The target was a PadR family transcriptional regulator from Faecalibacterium prausnitzii, or possibly one domain of it. Its site combined a helical surface rich in tyrosines with neighbouring strands and loops bearing several arginines.

The target sequence: MGVSENLKRGVTEIVLLALLSQQDMYGYEMAQAMRERSHEKFTLLETSMYPTLYRLQDNGYISAREELVGKRRKRTYYHLEPAGRAYFQKIFAEYMTVQQGVQEILTSCQEEVTDIEP

The starting design, an 82-residue minibinder: FLAEQRKLFRNAKRTRGGRISRREMREREREFEEIVRDYEEDEDEEEGEEARRYDYAPRFYRFLYKNFGLDSGDEIQSLLNQ

Structure prediction before any mutation:
């Protein structure tokens, strides 16, 4: 497990719920949005994305509907439920608090380095 | 894609299938092969192979979740690496 994958694991729910807070999406749309909005910096493996989606569905935070595409293909759209919106708001606030704290520590260390430089 | 899903199913059976009766396992094998058959027989290429993969992936991961309790990306990735 690389450092990048460890960091992504901590934010997977936040990213998926943020996307669904904008509109209902299916898996391909979510993957594309992650790439486009992060400017190629954030992607999720299917092995991470779908287990997370099912866990969120089991908890009542999102729902899924299937649409028939063509003869045999079923497309699954996900929808953010009210309980999921409340959960998203909570975990997003928690993330921002931790993220801000990390940034303050890092800035503190960079300021000390900057003070040393000519 | 399908090779990875077959590997996941095989390894899930080995690591999480110990309490599953022979009859239940045959039922799960039939369910898995139905998804594979639907994927293989889908000849609609208008939206490309990536979109097709994303349309079938929910069925495969739901199968793993429902039948083996696999709800962790780390565990699933570990099974792929075995």
């Amino acid at each position: 497990m690389g450092v990048s994958e460890n960091l992504k694991r901590g934010v997977t729910e936040i990213v998926l719920l943020a996307l669904l807070s904008q509109q209902d999406m299916y898996g391909y749309e979510m993957a594309q949005a992650m790439r486009e909005r992060s400017h190629e910096k954030f992607t999720l493996l299917e092995t991470s994305m779908y287990p997370t989606l099912y866990r969120l569905q089991d908890n009542g935070y999102i729902s899924a509907r299937e649409e028939l595409v063509g003869k045999r293909r079923k497309r699954t759209y996900y929808h953010l439920e009210p309980a999921g919106r409340a959960y998203f708001q909570k975990i997003f606030a928690e993330y921002m608090t931790v993220q801000q704290g990390v940034q303050e520590i890092l800035t503190s260390c960079q300021e000390e380095v900057t003070d040393i430089e000519p | 894609f399908l090779a990875e899903q077959r590997k996941l199913f095989r390894n899930a059976k080995r690591t999480r299938g110990g309490r599953i009766s022979r009859r239940e396992m045959r039922e799960r094998e039939r369910e898995f092969e139905e998804i594979v058959r639907d994927y293989e027989e889908d000849e609609d290429e208008e939206e490309g192979e990536e979109a097709r993969r994303y349309d079938y992936a929910p069925r495969f991961y739901r199968f793993l979740y429902k039948n083996f309790g696999l709800d962790s990306g780390d565990e699933i990735q570990s099974l792929l690496n075995q």

Every structure and outcome here was computed, and none was measured. Each round mutated the best design so far, the parent, and was judged against it. The binder approached the site mainly with its third helix, the flanking loops and its fourth helix.

The first round put aspartate in place of the binder's Glu47 and leucine in place of Arg53, which had formed salt bridges with target Arg75 and Glu46, respectively. The complex was predicted to form about as readily, and the parent stayed. Asp47 kept its bridge, while Leu53 made no steady contact, suggesting that the pairing with Glu46 was dispensable.

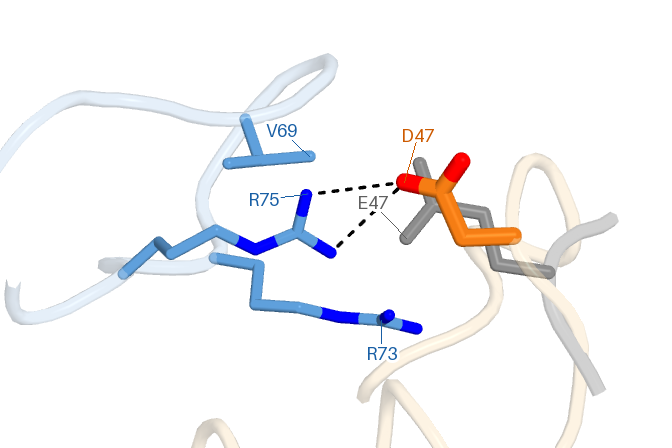
Aspartate in place of binder Glu47 near target Val69, Arg73 and Arg75, with the old side chain gray, the new one orange and target residues blue. Dashes in these pictures mark polar contacts in a single prediction; the text follows the consensus of the predictions, so the two can differ.

Next came glutamate in place of binder Asp42, a loop residue paired with target Arg73, and serine in place of Asp55, which had bridged both Arg73 and Arg75 from the third helix. Predicted affinity fell sharply. Glu42 preserved its contacts, but Ser55 merely rested against Arg73. Losing both bridges, and all contact with Arg75 from this position, seemed the likelier cause.

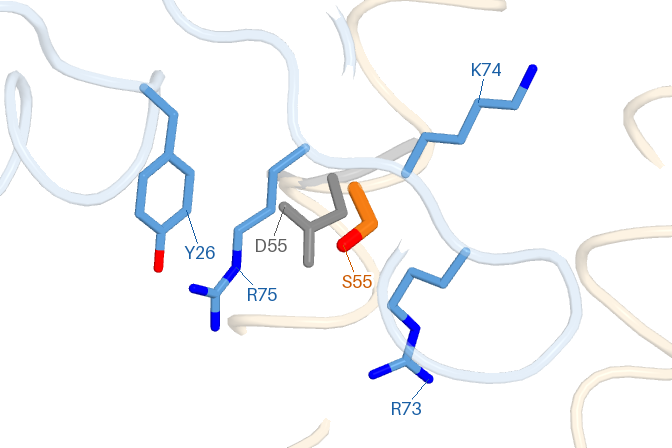
Serine in place of binder Asp55, with target Tyr26, Arg73, Lys74 and Arg75.

Round three tried valine in place of binder Asp55 and isoleucine in place of Ala57, which had lain against target Tyr50. Modelled binding strength was lower than the parent's. Val55, like serine, touched only Arg73. Ile57 added contact with target Glu46, but binder Tyr65 lost its packing farther along the helix. Letting go of Arg75 may again have mattered, though the two mutations were not separated.

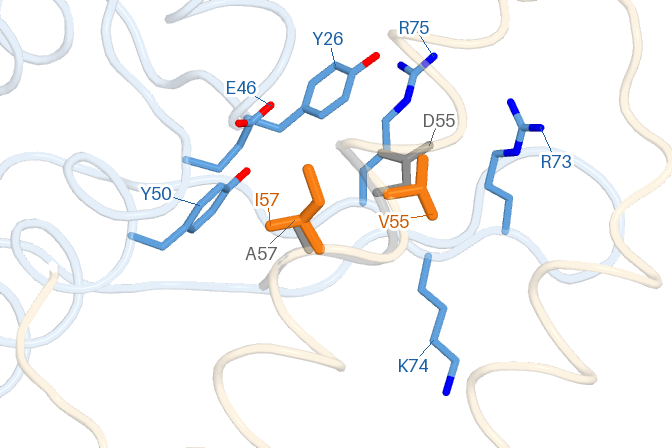
Valine and isoleucine in place of binder Asp55 and Ala57, with target Glu46, Tyr50, Arg73 and Arg75.

Glutamate in place of binder Arg52 was paired with tryptophan in place of Tyr61. The arginine had sat beside the like-charged target Arg73, and the tyrosine had packed against target Glu46, Thr47 and Tyr50. Together the mutations hurt predicted binding. Glu52 removed the repulsion without forming a bridge. Trp61 kept only Tyr50, and the backbone of binder Pro58 lost its hydrogen bond to target Tyr54, so the larger ring probably fitted poorly.

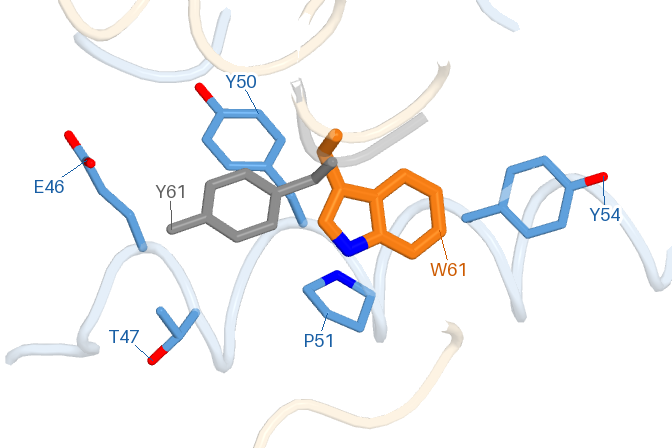
Tryptophan in place of binder Tyr61, with target Glu46, Thr47 and Tyr50.

The fifth round put glutamate in place of both binder Arg53, the partner of target Glu46, and Gln77, which had hydrogen-bonded to target Thr47. The result was predicted to bind about as tightly as the parent. Glu77 kept the hydrogen bond and added some packing. Glu53 now faced a like charge with no evident net cost, another sign that this position contributed little.

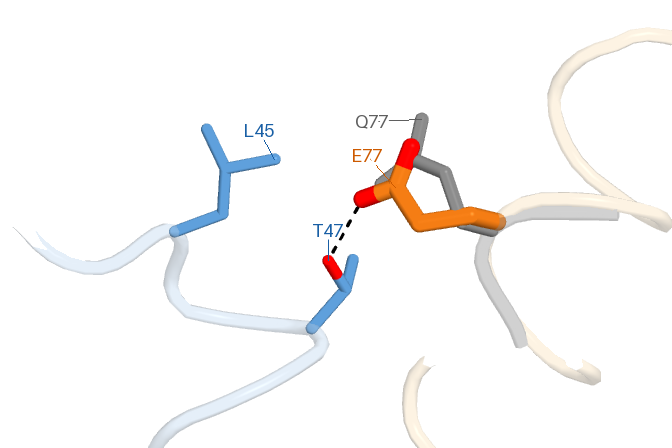
Glutamate in place of binder Gln77, with target Leu45 and Thr47.

Glutamate in place of binder Gln77 returned alongside alanine in place of binder Tyr54. That ring had been extensively engaged, touching target Gly27, Tyr28, Ala31, Glu46, Met49 and Tyr50. In the model, the complex formed about as readily as before. Ala54 reached only target Tyr26 and Tyr28, while Glu77 still held Thr47. The contacts did not explain how so much packing could be spared.

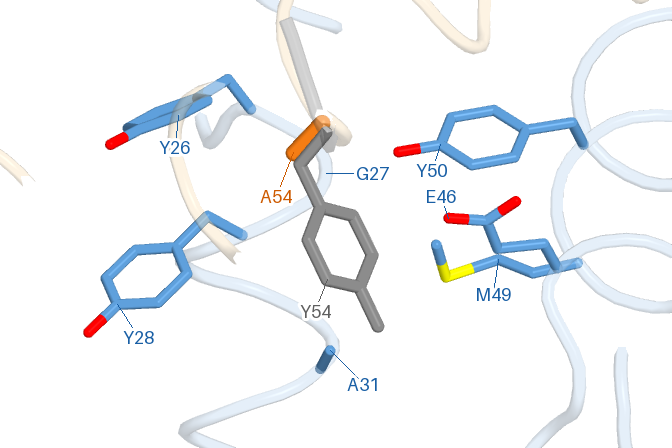
Alanine in place of binder Tyr54, with target Tyr26, Tyr28, Ala31, Glu46, Met49 and Tyr50.

Round seven introduced glutamine in place of binder Asp42, which had paired with target Arg73, and isoleucine in place of Leu80, which had grazed target Thr47. Computed affinity dropped. Ile80 remained peripheral, while Gln42 traded the salt bridge for a hydrogen bond to the backbone of Arg73. That suggested the charge was useful, although an effect of isoleucine on the binder's own helix could not be excluded.

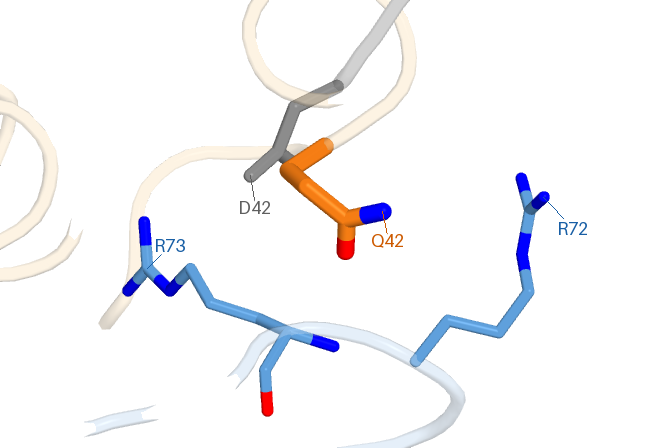
Glutamine in place of binder Asp42, with target Arg72 and Arg73.

The same glutamine in place of binder Asp42 was then combined with arginine in place of Tyr61, the ring lying across target Glu46, Thr47 and Tyr50. Predicted binding strength was far below the parent's. Gln42 behaved as before. Arg61 touched only target Pro51, and binder Pro58 lost its hold on target Tyr54 and Thr76. The steeper fall pointed to position 61, where a flexible, charged chain was probably a poor substitute for the ring.

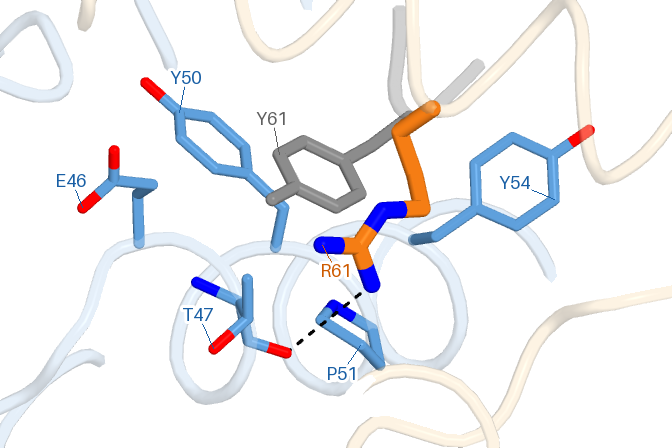
Arginine in place of binder Tyr61, with target Glu46, Thr47, Tyr50 and Pro51.

Round nine placed glutamates at binder Ala51 and Gly73. The alanine had just brushed target Tyr28, and the glycine had only skimmed Thr47, Ser48 and Pro51. The pair weakened modelled binding. Glu51 packed against Tyr28, and Glu73 hydrogen-bonded to target Thr12 and Thr52, but binder Glu41 and Glu47 lost their bridges to target Arg72 and Arg75. Accommodating a side chain where glycine had been may have shifted the binder.

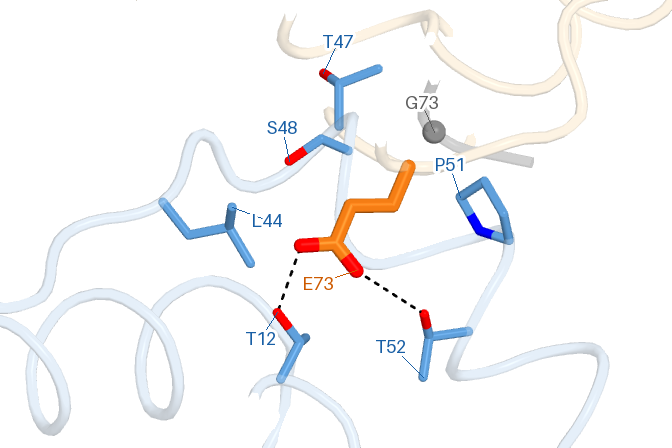
Glutamate in place of binder Gly73, with target Thr12, Leu44, Ser48 and Thr52.

Aspartate was then tried in place of both binder Glu50 and Ala57. The glutamate had packed on target Tyr28 and paired with Arg35, and the alanine had touched Tyr50. This variant was predicted to be a far looser binder. It could not be placed reliably on the target, so there were no contacts to interpret. Asp50 may have been too short, or Asp57 repelled by target Glu46, but both ideas were conjecture.

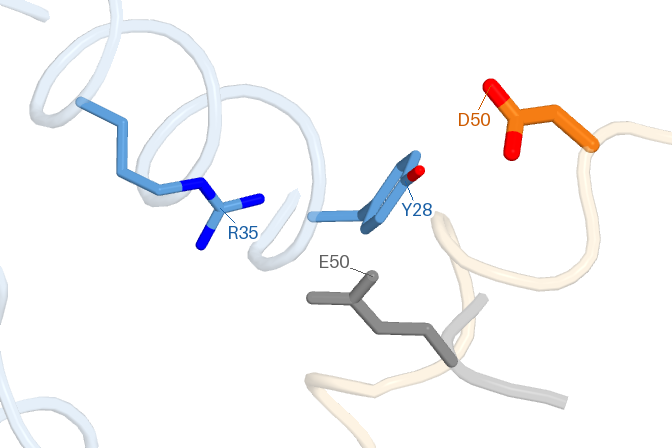
Aspartate in place of binder Glu50, laid onto the parent's pose, with target Tyr28 and Arg35.

Round eleven combined glutamate in place of binder Asp42, the partner of target Arg73, with tryptophan in place of Pro58. The proline had packed against target Tyr50 and Thr76, with its backbone hydrogen-bonded to target Tyr54. The complex was expected to form less readily. Glu42 again kept its bridge. Trp58 spread over Tyr50, Tyr54, Thr76 and Tyr78 but lost the hydrogen bond, and binder Glu47 released target Arg75. The bulk plausibly disturbed the surrounding fit.

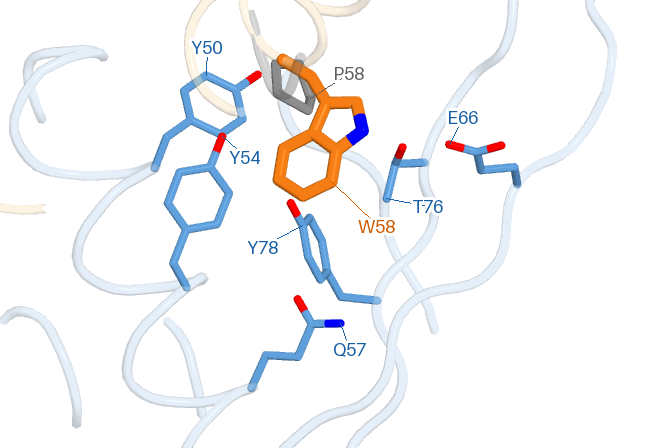
Tryptophan in place of binder Pro58, with target Tyr50, Tyr54, Thr76 and Tyr78.

Histidine in place of binder Arg53 came with tyrosine in place of Asp55, changing the residues bridged to target Glu46 and to Arg73 and Arg75. Predicted affinity was essentially unchanged, and the parent stayed. His53 hardly reached Glu46. Tyr55 lay along target Val69, Arg73, Lys74 and Arg75, hydrogen-bonding to the last. Position 55 therefore seemed able to do without a charge, provided it still engaged Arg75, as serine and valine had not.

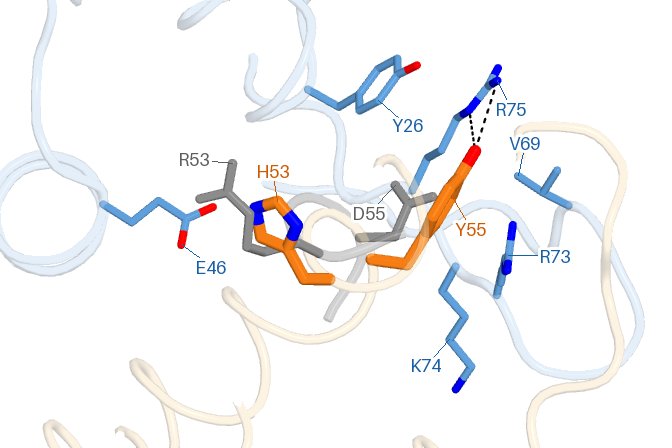
Tyrosine and histidine in place of binder Asp55 and Arg53, with target Glu46, Val69, Arg73, Lys74 and Arg75.

Round thirteen put tyrosine in place of binder Asp38, which had only just reached target Arg72, and glutamate in place of Tyr56, which had packed against target Arg73. Binding strength was computed to be below the parent's. Tyr38 found the backbone of Arg72, but Glu56 scarcely met Arg73. An aromatic face may have suited that arginine better than another acid, though removing the charge at 38 could also have contributed.

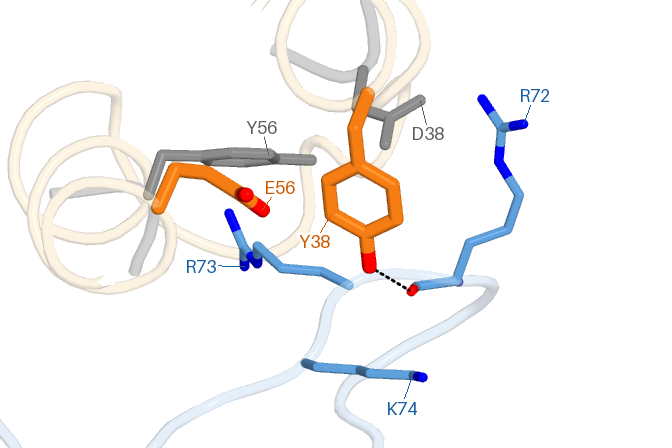
Tyrosine and glutamate in place of binder Asp38 and Tyr56, with target Arg72, Arg73 and Lys74.

Glutamate in place of binder Ala51 was revisited with asparagine in place of Ala57. The alanines had brushed target Tyr28 and packed against target Tyr50, respectively. These mutations helped predicted binding, and the variant became the parent. Glu51 packed on Tyr28, while Asn57 kept Tyr50 and added a hydrogen bond to target Glu46. An amide can donate to that carboxylate, unlike the isoleucine or charged aspartate tried earlier, which offered a plausible reason, although neither mutation was tested alone.

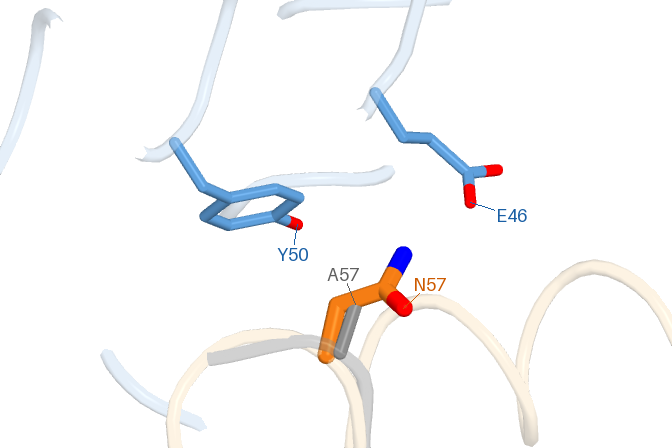
Asparagine in place of binder Ala57, with target Glu46 and Tyr50.

On this parent, aspartate was put in place of both binder Pro58 and Ser72. The proline had contacted target Tyr50, Tyr54 and Thr76, whereas the serine had only grazed Pro51 and Arg55. The model gave a much tighter binder, and both mutations were carried forward. Binder Asp58 retained the backbone hydrogen bond and added side-chain bonds to target Tyr54 and Tyr78, whose hydroxyls are natural partners for a carboxylate. Binder Asp55 shifted toward target Tyr26, giving up its bridge to Arg73 but keeping Arg75. Asp72 made no steady contact, so position 58 was the likelier source of the gain.

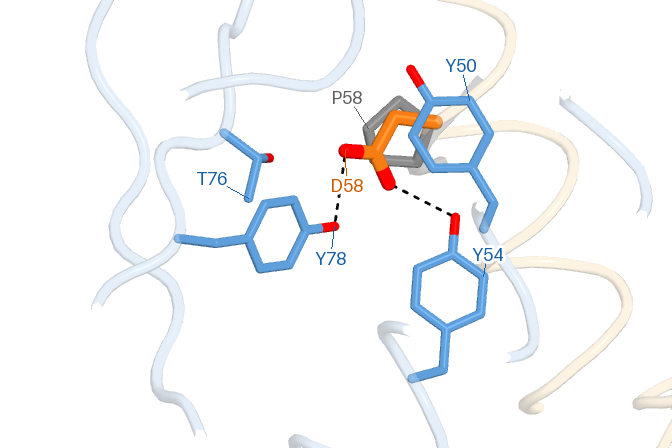
Aspartate in place of binder Pro58, with target Tyr50, Tyr54, Thr76 and Tyr78.

Round sixteen tried isoleucine in place of binder Glu51, which had packed on target Tyr28, and glutamate in place of Arg52, still beside target Arg73. The complex was predicted to form about as readily, so neither was kept. Ile51 touched target Tyr26 and Tyr28, and Glu52 now bridged to Arg73. Binder Asp42 and Asp55 each lost some packing, perhaps offsetting those gains.

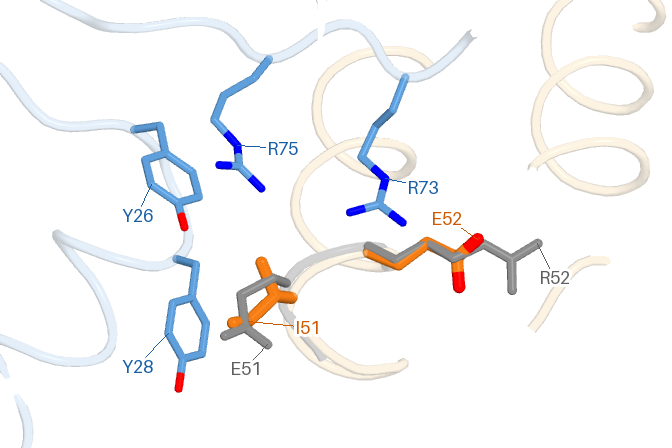
Isoleucine and glutamate in place of binder Glu51 and Arg52, with target Tyr26, Tyr28, Arg73 and Arg75.

Methionine in place of binder Asp58 was paired with arginine in place of Tyr61. The aspartate had hydrogen-bonded to target Tyr54 and Tyr78, and the ring had covered target Glu46, Thr47, Tyr50 and Tyr54. Modelled affinity dropped steeply. Met58 packed on Tyr50 and Tyr78 without hydrogen bonds, and Arg61 touched only Tyr50. Either loss could have been costly, and both agreed with earlier rounds.

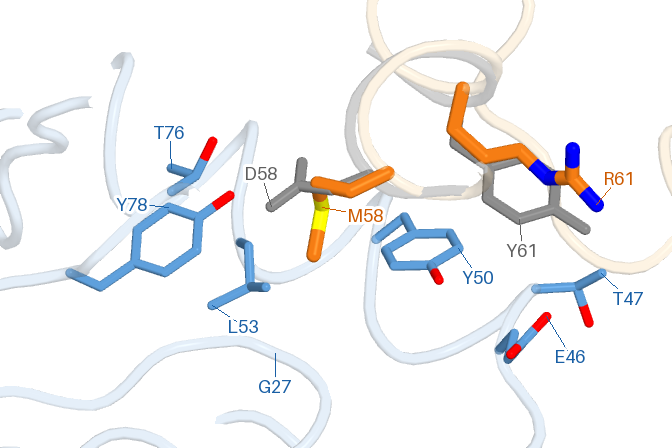
Methionine and arginine in place of binder Asp58 and Tyr61, with target Glu46, Thr47, Tyr50 and Tyr78.

Round eighteen put proline in place of binder Arg59, which had lain against the like-charged target Lys74, and isoleucine in place of Asp71, whose backbone had hydrogen-bonded to target Arg55. Predicted binding strength was far lower than the parent's. Pro59 made no steady contact, and Ile71 kept the backbone bond. The contacts explained little, but proline may have distorted the helix, or the loop may have needed its aspartate.

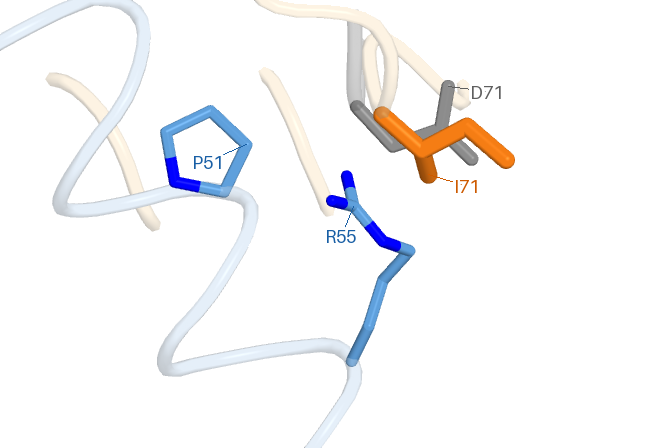
Isoleucine in place of binder Asp71, with target Pro51 and Arg55.

The best design was thus the one from round fifteen, carrying Glu51, Asn57, Asp58 and Asp72. It was predicted to bind far better than the starting design, with a confidently modelled interface.

Its sequence: FLAEQRKLFRNAKRTRGGRISRREMREREREFEEIVRDYEEDEDEEEGEEERRYDYNDRFYRFLYKNFGLDDGDEIQSLLNQ

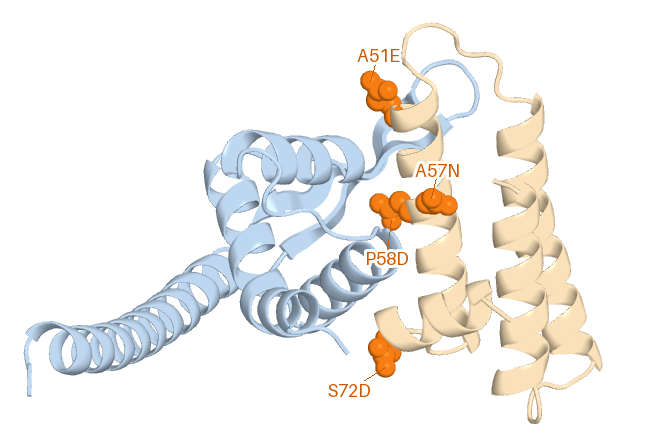
The whole final complex, with the target pale blue, the binder pale orange and the side chains that differ from the start as orange spheres.

For this target, the predictions favored a third helix with well-matched polar groups: aspartate at binder position 58 for target Tyr54 and Tyr78, asparagine at 57 for Glu46, and tyrosine at 61 across Glu46, Thr47 and Tyr50. Toward the target's arginines, they favored an acid at binder position 42 and a ring at 56 for Arg73, and aspartate or tyrosine at 55 to engage Arg75. Binder positions 51, 53 and 77 appeared tolerant, as did 54 despite its extensive packing.

The predictions disfavored variants with serine or valine at 55, large hydrophobic residues at 58, arginine or tryptophan at 61, or glutamate at 73, as well as the aspartate pair at 50 and 57 and proline at 59 with isoleucine at 71. Because mutations always came in pairs, these individual preferences remained inferences. Overall, the models favored adding hydrogen bonds to the target's exposed polar groups while preserving the surrounding fit.